# Editing an antibody Fv against a Hornefia DtxR-type helix-turn-helix protein

This site on the HTH dtxR-type domain-containing protein from Hornefia posed a problem of mixed chemistry. Small hydrophobic side chains lay among charged and polar ones across helices and strands, so a binder had to cover nonpolar surface while compensating the polar groups it shielded from water.

Target sequence: MKLTSSHLKYLLAIYEIAKETPEVSSSGIARKLSVSKPSVSTMLVSLQERGFLVKERYGKVHLTDSGYQIARRISENVDTLVDNLPKTGLALTSGEIHAIACIVATEMPDKNFTSV

Starting Fv: VH: EVKLHQSGAELVNPGASVKISCKAPGYFLKIFYIEWVKQRPGHGLEWIGEIFPFKGEINYNEKFKDKATFTADTSSNTAYMQLSSLTSDDSAVYYCAKNFGLYWGQGTTVTVSS VL: DIELTQSPSSMYASLGERVTITCKASQDIDDELNWFQQKPGKSPKTLIYHSVILMDGVPSRFSGSGSGQDYSLIISSLEFEDMGIYYCLQLDSLPNTFGGGTKLELK

Co-folded model of the target and the binder:
Amino acid sequence: MKLTSSHLKYLLAIYEIAKETPEVSSSGIARKLSVSKPSVSTMLVSLQERGFLVKERYGKVHLTDSGYQIARRISENVDTLVDNLPKTGLALTSGEIHAIACIVATEMPDKNFTSV
Amino acid sequence: EVKLHQSGAELVNPGASVKISCKAPGYFLKIFYIEWVKQRPGHGLEWIGEIFPFKGEINYNEKFKDKATFTADTSSNTAYMQLSSLTSDDSAVYYCAKNFGLYWGQGTTVTVSS
Amino acid sequence: DIELTQSPSSMYASLGERVTITCKASQDIDDELNWFQQKPGKSPKTLIYHSVILMDGVPSRFSGSGSGQDYSLIISSLEFEDMGIYYCLQLDSLPNTFGGGTKLELK
């Protein structure tokens, strides 16, 4: 059940969309990640086959309990990074801080996920 | 690689019922749509319907609503289709499929004796 | 119900030939179309989903194209193992429906 950084980016994206809207759609995911709709479809199939999300007919997406737990852990790491990146002294906007935090949180070694 | 395994061929009398099983691995059954398809020479392929255990959703093709009944046992990762009141028109190969037709079972031949 | 019309219903082709099979839907199906292959006595094997996405393990000589009502399956260079019947399946509207099939035979 090994996840790539791309898998983690999608789980995080779905988690973040779900905090702002009641429904997560394939097109919403594509827009948030700036990727094509076929790329989203391929990744949703991969994540669903691994048990991390459910895709309903007509494009609605839900995290499973296991997908939610992973995404929440990544989101906590994002929050930690967002709090600490400004302390580095780099001249970063709030948008750049969040984007960098997401990149770092999804590329980190998966030690944080294997300890569970 | 996930494979769907269906129960074996059935030879049945007219008026009887038959229950076909479709086994999938792990807890993945409940998060997928499982579809049922009928294939006969001269009639092509027909979608019978689907079951989605995650939401308890079942959708029947109107043509089969009085013929087919879907159930699922998520503890055994097995979906079932029961065909009732069998006639010769029900003689066919029946397939289950997973996740909007991405993966297919090997098929179950049902023969209704005349 | 959405009607899918496949063309041709059957065809002969030579090894190495480019093969195109079409599927026309009676209404816009928003790329919700799969292509699958069935060999005699065997179960279906899905090749392409969402009109253009190749299933894992399917050779790259297979591709899909189209949008709206008009879709195509393309085999860039026919191989012996590609003989069989090809079907399209729409997943946009219930009941889901199948094309009538295209039988591909070696010339």

All structures and binding changes came from computation, and none was checked by experiment. HC and LC mark the binder's heavy and light chains, numbered sequentially along each chain. The parent means the best design at the time of each edit.

## HC Phe28→Asn + HC Phe32→His

The predicted grip of this CDR-H1 variant on the target loosened. HC Phe32 had rested against target Gln48 and Glu49, whereas histidine touched and hydrogen-bonded to Gln48 alone. Target Glu49 also lost its salt bridge to HC Lys98, gaining a hydrogen bond from HC Tyr103. HC position 28 made no lasting contact in either form, but the two edits' effects could not be separated.

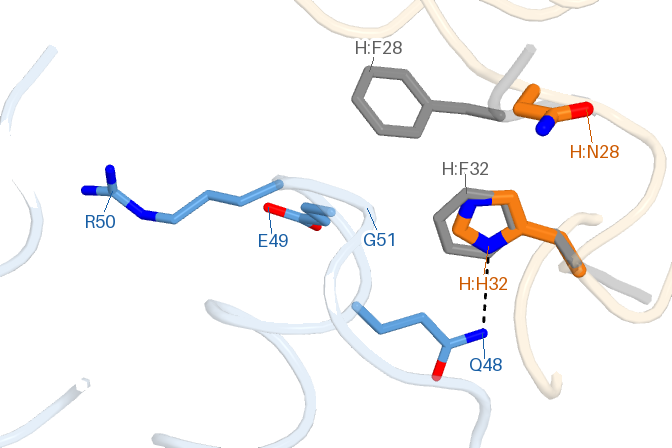
HC Phe28→Asn + HC Phe32→His near target Gln48 and Glu49, with old side chains gray, new ones orange and target residues blue. These views use one predicted model apiece and draw its polar contacts as dashes; a bond that most other predictions lack is treated as absent in the text.

## HC Lys55→Arg

This CDR-H2 edit was predicted to be affinity-neutral and was not kept. Arginine reproduced lysine's packing and salt bridge with target Glu56, suggesting that either long, positive side chain could serve.

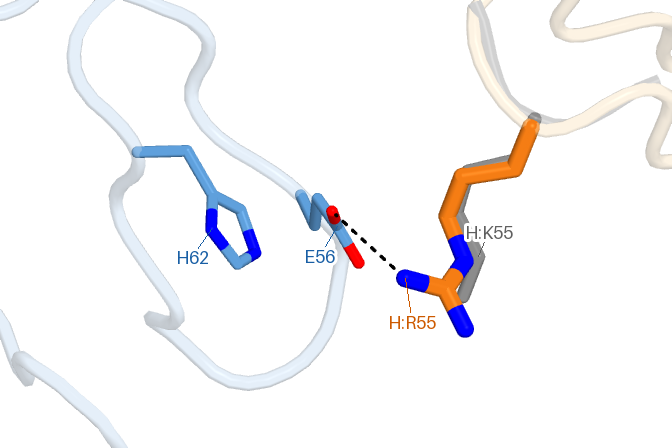
HC Lys55→Arg beside target Glu56 and His62.

## HC Phe28→Ile + LC Leu91→Ser

These edits were expected to leave affinity about where it was, and the parent stayed. HC position 28 still had no stable target partner. LC position 91, in CDR-L3, hydrogen-bonded to target Arg57 through its backbone, which probably explained why the bond survived a change of side chain.

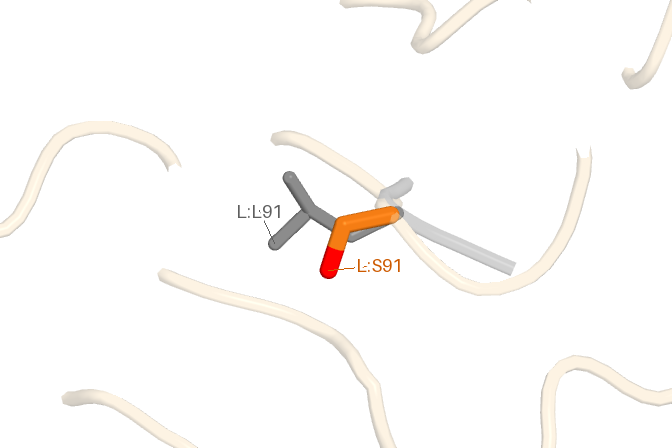
LC Leu91→Ser, with no target residue near enough to be drawn.

## HC Tyr103→Val

Weaker binding was computed for this CDR-H3 edit. Tyrosine had only grazed target Glu49, and valine made no persistent contact. So small a contact change explained little, although the lost hydroxyl or the ring's support of the loop may have mattered.

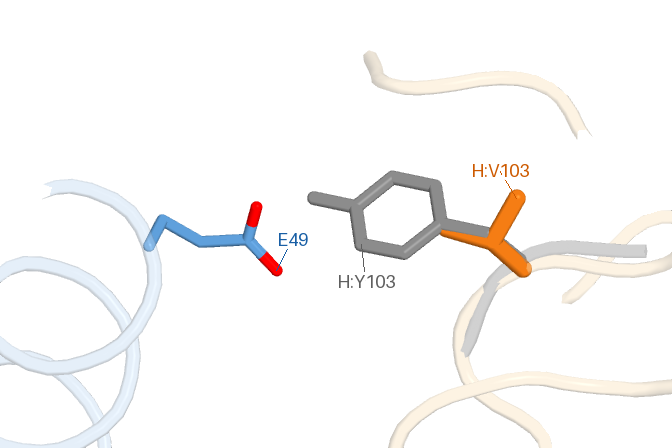
HC Tyr103→Val near target Glu49.

## HC Ile31→Tyr

The modelled hold on the target loosened with this CDR-H1 edit. Tyrosine preserved the backbone hydrogen bond to target Gln48 and the contact with target Val54, but exchanged target Gly51 for Thr64. Target Glu49 again traded the HC Lys98 salt bridge for an HC Tyr103 hydrogen bond. The compact isoleucine may have fitted this spot better than a long ring.

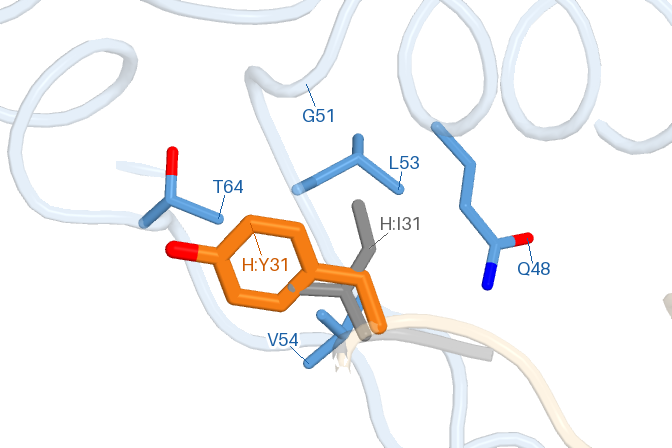
HC Ile31→Tyr among target Gln48, Gly51, Val54 and Thr64.

## HC Asn99→Tyr + HC Phe100→Tyr

This CDR-H3 pair was predicted to be strongly affinity-reducing. HC Asn99 had brushed target Val45, Gln48 and Glu49, while HC Phe100 lay against target Arg57. The edited Fv could not be placed reliably on the target, leaving no new contacts to interpret. Crowding at HC position 99 was plausible, but neither edit could be blamed alone.

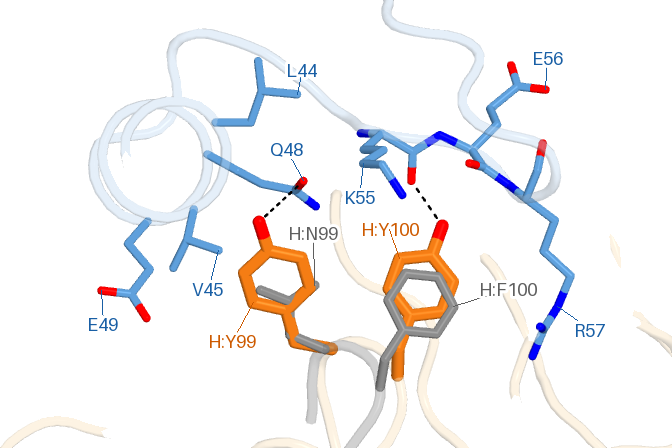
HC Asn99→Tyr + HC Phe100→Tyr with target Val45, Gln48, Glu49 and Arg57.

## LC Asn96→Met

This CDR-L3 edit was expected to leave affinity essentially intact and was not adopted. Methionine gave up asparagine's hydrogen bond to target Arg57 for a glancing contact, while LC His50 gained contacts with target Pro38 and Ser41. Either the neutral hydrogen bond was worth little or the new packing offset its loss.

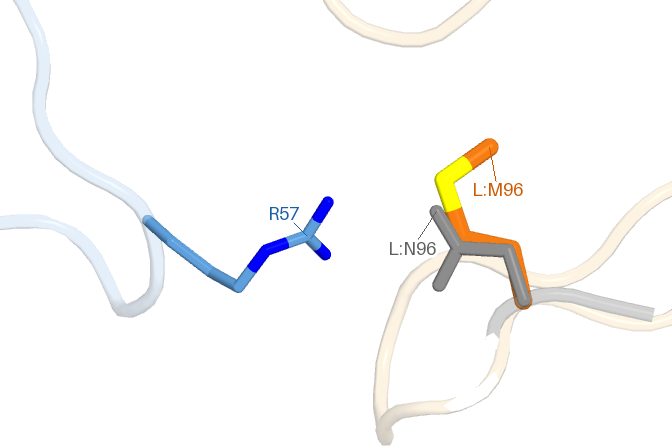
LC Asn96→Met beside target Arg57.

## HC Phe54→Trp

Tighter binding was computed for this CDR-H2 edit, and the design became the parent. Phenylalanine had lain against target Val54 and His62; tryptophan kept the valine and reached target Thr64 in place of the histidine. The larger indole probably covered this strand surface more fully. With no other edit present, the gain belonged to this substitution.

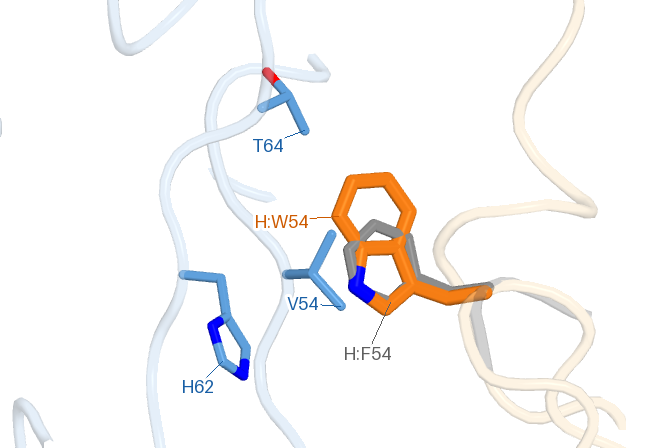
HC Phe54→Trp with target Val54, His62 and Thr64.

## HC Asn99→Gly

The predicted grip slackened relative to the new HC Trp54 parent. Glycine removed the light contacts with target Val45, Gln48 and Glu49, and Glu49 once more switched from HC Lys98 to HC Tyr103. Losing the side chain may have left a gap or made CDR-H3 too flexible.

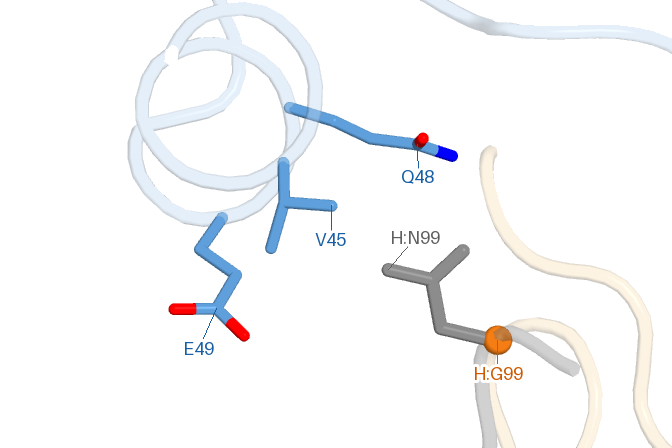
HC Asn99→Gly near target Val45, Gln48 and Glu49.

## HC Phe32→Tyr + HC Leu102→Val

The prediction classed this pair as affinity-reducing. HC Tyr32 stayed against target Gln48 but replaced packing on target Glu49 with a hydrogen bond to its backbone, and the HC Lys98 salt bridge disappeared. In CDR-H3, the shorter valine lost leucine's contact with target Val45. Reduced nonpolar coverage at either position could have accounted for the result.

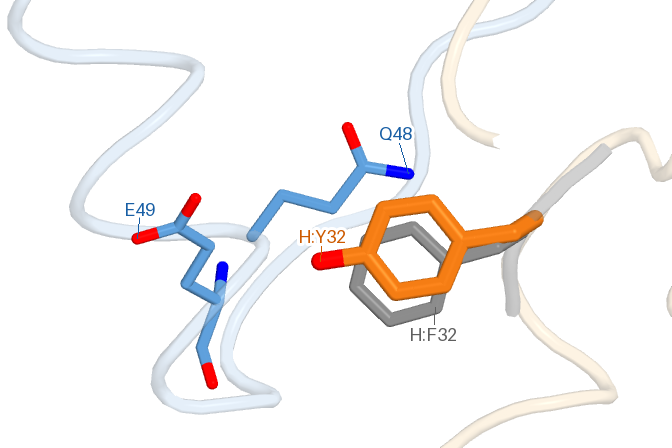
HC Phe32→Tyr beside target Gln48 and Glu49.

## LC Val52→Ile

This CDR-L2 edit was expected to leave affinity much the same and was not carried forward. Both branched side chains touched target Pro38, so the extra carbon apparently added little. A new backbone hydrogen bond from LC Asp92 to target Tyr58 brought no evident benefit.

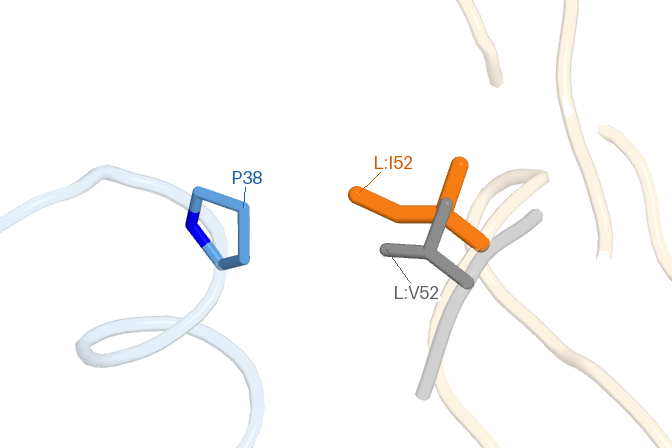
LC Val52→Ile next to target Pro38.

## HC Tyr33→Arg + HC Glu50→Leu

Much weaker binding was computed for this pair. HC Tyr33, in CDR-H1, had packed against target Glu56 and Arg57 and hydrogen-bonded to the latter's backbone; arginine bonded only to the backbone of target Lys55. In CDR-H2, leucine removed the HC Glu50 salt bridge to target Arg57, which also lost its bond to LC Asn96. Together the edits stripped partners from that arginine and introduced a positive charge nearby, a likely reason for the large loss.

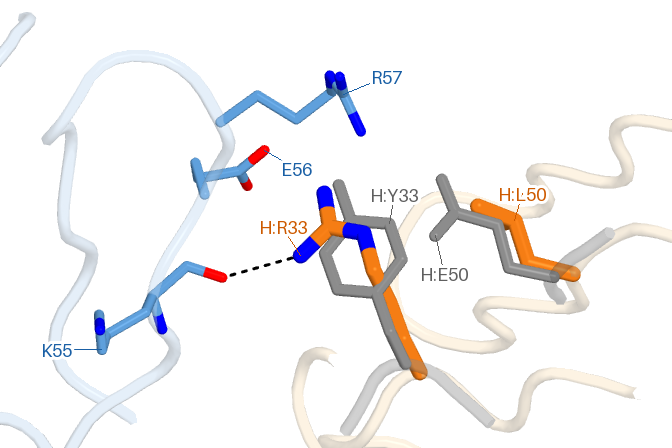
HC Tyr33→Arg + HC Glu50→Leu with target Lys55, Glu56 and Arg57.

## HC Phe52→Leu + LC Asn96→Asp

These edits were expected to raise affinity, and both entered the parent. LC Asp96 turned a hydrogen bond with target Arg57 into a salt bridge, joining the one from HC Glu50. In CDR-H2, leucine kept phenylalanine's contact with target Val54 but released target Glu56.

Nearby, HC Trp54 gained contact with target His62 and HC Phe100 with target Lys55, although HC Glu57 came close to the like-charged target Glu56. The second salt bridge offered an attractive explanation, but neither edit was tested alone.

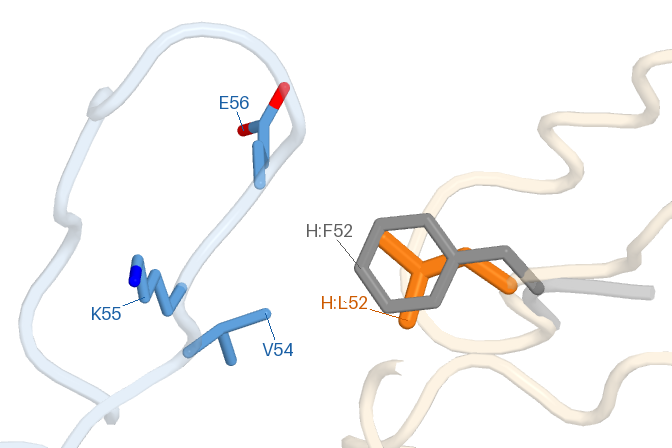
HC Phe52→Leu near target Val54, Lys55 and Glu56.

## LC Ser51→Ala

The modelled grip neither tightened nor loosened against the updated parent, which was retained. Neither residue at this CDR-L2 position engaged the target consistently, so the hydroxyl appeared dispensable for binding.

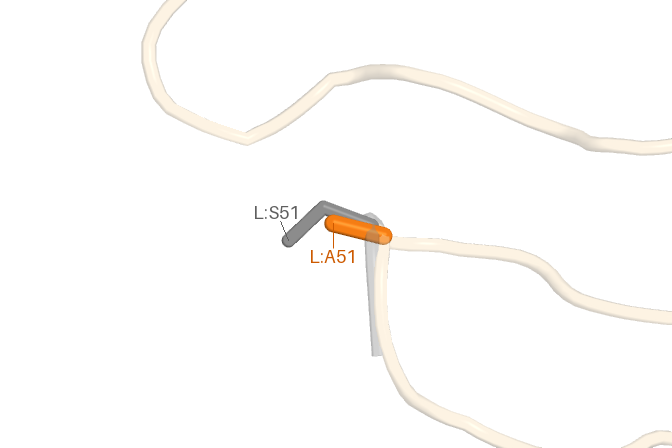
LC Ser51→Ala, with no target residue within drawing range.

## HC Phe100→Val

This edit was predicted to be affinity-reducing. The CDR-H3 phenylalanine had packed against target Lys55 and Arg57, whereas valine merely skimmed the arginine. An aromatic face can lie along such long side chains and interact favorably with their positive charges, a role valine probably could not fill.

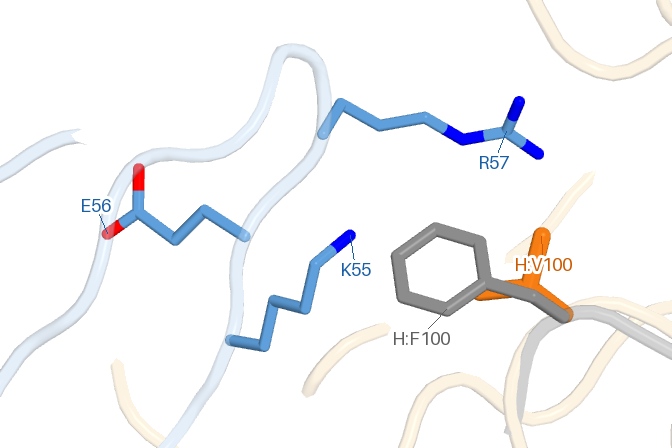
HC Phe100→Val with target Lys55, Glu56 and Arg57.

## HC Gly56→Asp

Essentially unaltered binding was computed for this CDR-H2 edit, and the parent stood. Neither glycine nor aspartate held a target contact, so the added charge apparently found no partner.

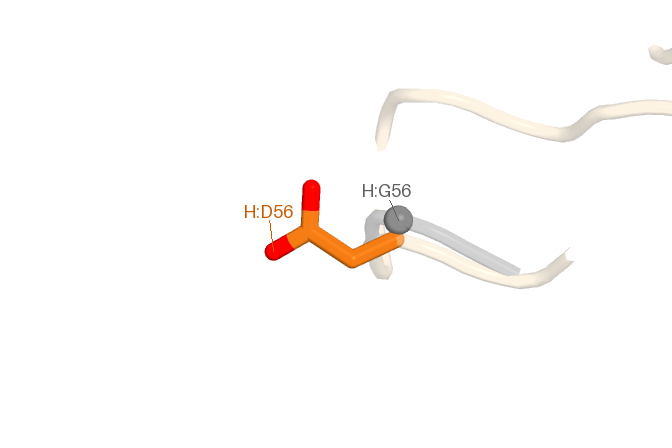
HC Gly56→Asp, with no target residue close enough to show.

## HC Phe52→Leu + HC Phe54→Trp + LC Asn96→Asp

The best design carried these three edits. It was predicted to bind far better than the starting Fv, and its interface was modelled with confidence.

Final Fv: VH: EVKLHQSGAELVNPGASVKISCKAPGYFLKIFYIEWVKQRPGHGLEWIGEILPWKGEINYNEKFKDKATFTADTSSNTAYMQLSSLTSDDSAVYYCAKNFGLYWGQGTTVTVSS VL: DIELTQSPSSMYASLGERVTITCKASQDIDDELNWFQQKPGKSPKTLIYHSVILMDGVPSRFSGSGSGQDYSLIISSLEFEDMGIYYCLQLDSLPDTFGGGTKLELK

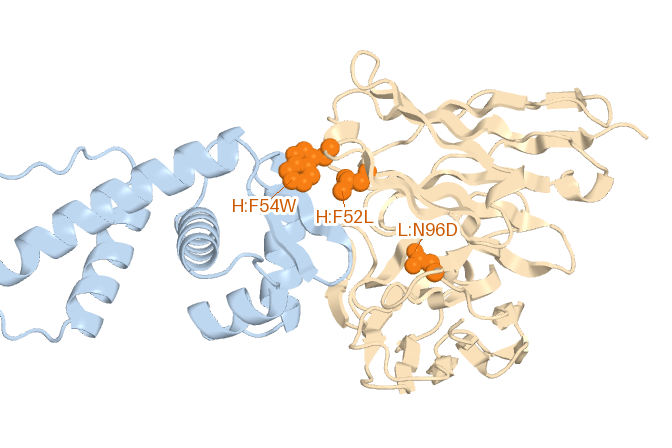
The final complex, with the target pale blue, the binder pale orange and the side chains changed from the start as orange spheres.

## What the target wanted from a binder

The predictions favored an acidic and aromatic enclosure for target Arg57: carboxylates at HC position 50 and LC position 96, and rings at HC positions 33 and 100. Around target Val54, they favored a broad tryptophan at HC position 54, accompanied by aliphatic HC Ile31 and HC Leu52. Either lysine or arginine at HC position 55 suited target Glu56.

On the helical side, the preferred design retained HC Phe32 against target Gln48 and Glu49, HC Leu102 against target Val45, and HC Asn99 and HC Tyr103 in CDR-H3. Valine or isoleucine at LC position 52 served target Pro38.

The predictions argued against stripping partners from target Arg57, shrinking the CDR-H3 side chains tested, or placing tyrosine at HC position 31 or at HC positions 99 and 100 together. Several weaker designs lost the bridge between HC Lys98 and target Glu49, but the final model also lacked it, with HC Tyr103 bonding to that glutamate, so it did not appear essential. Single edits at positions with no target contact left predicted binding about the same.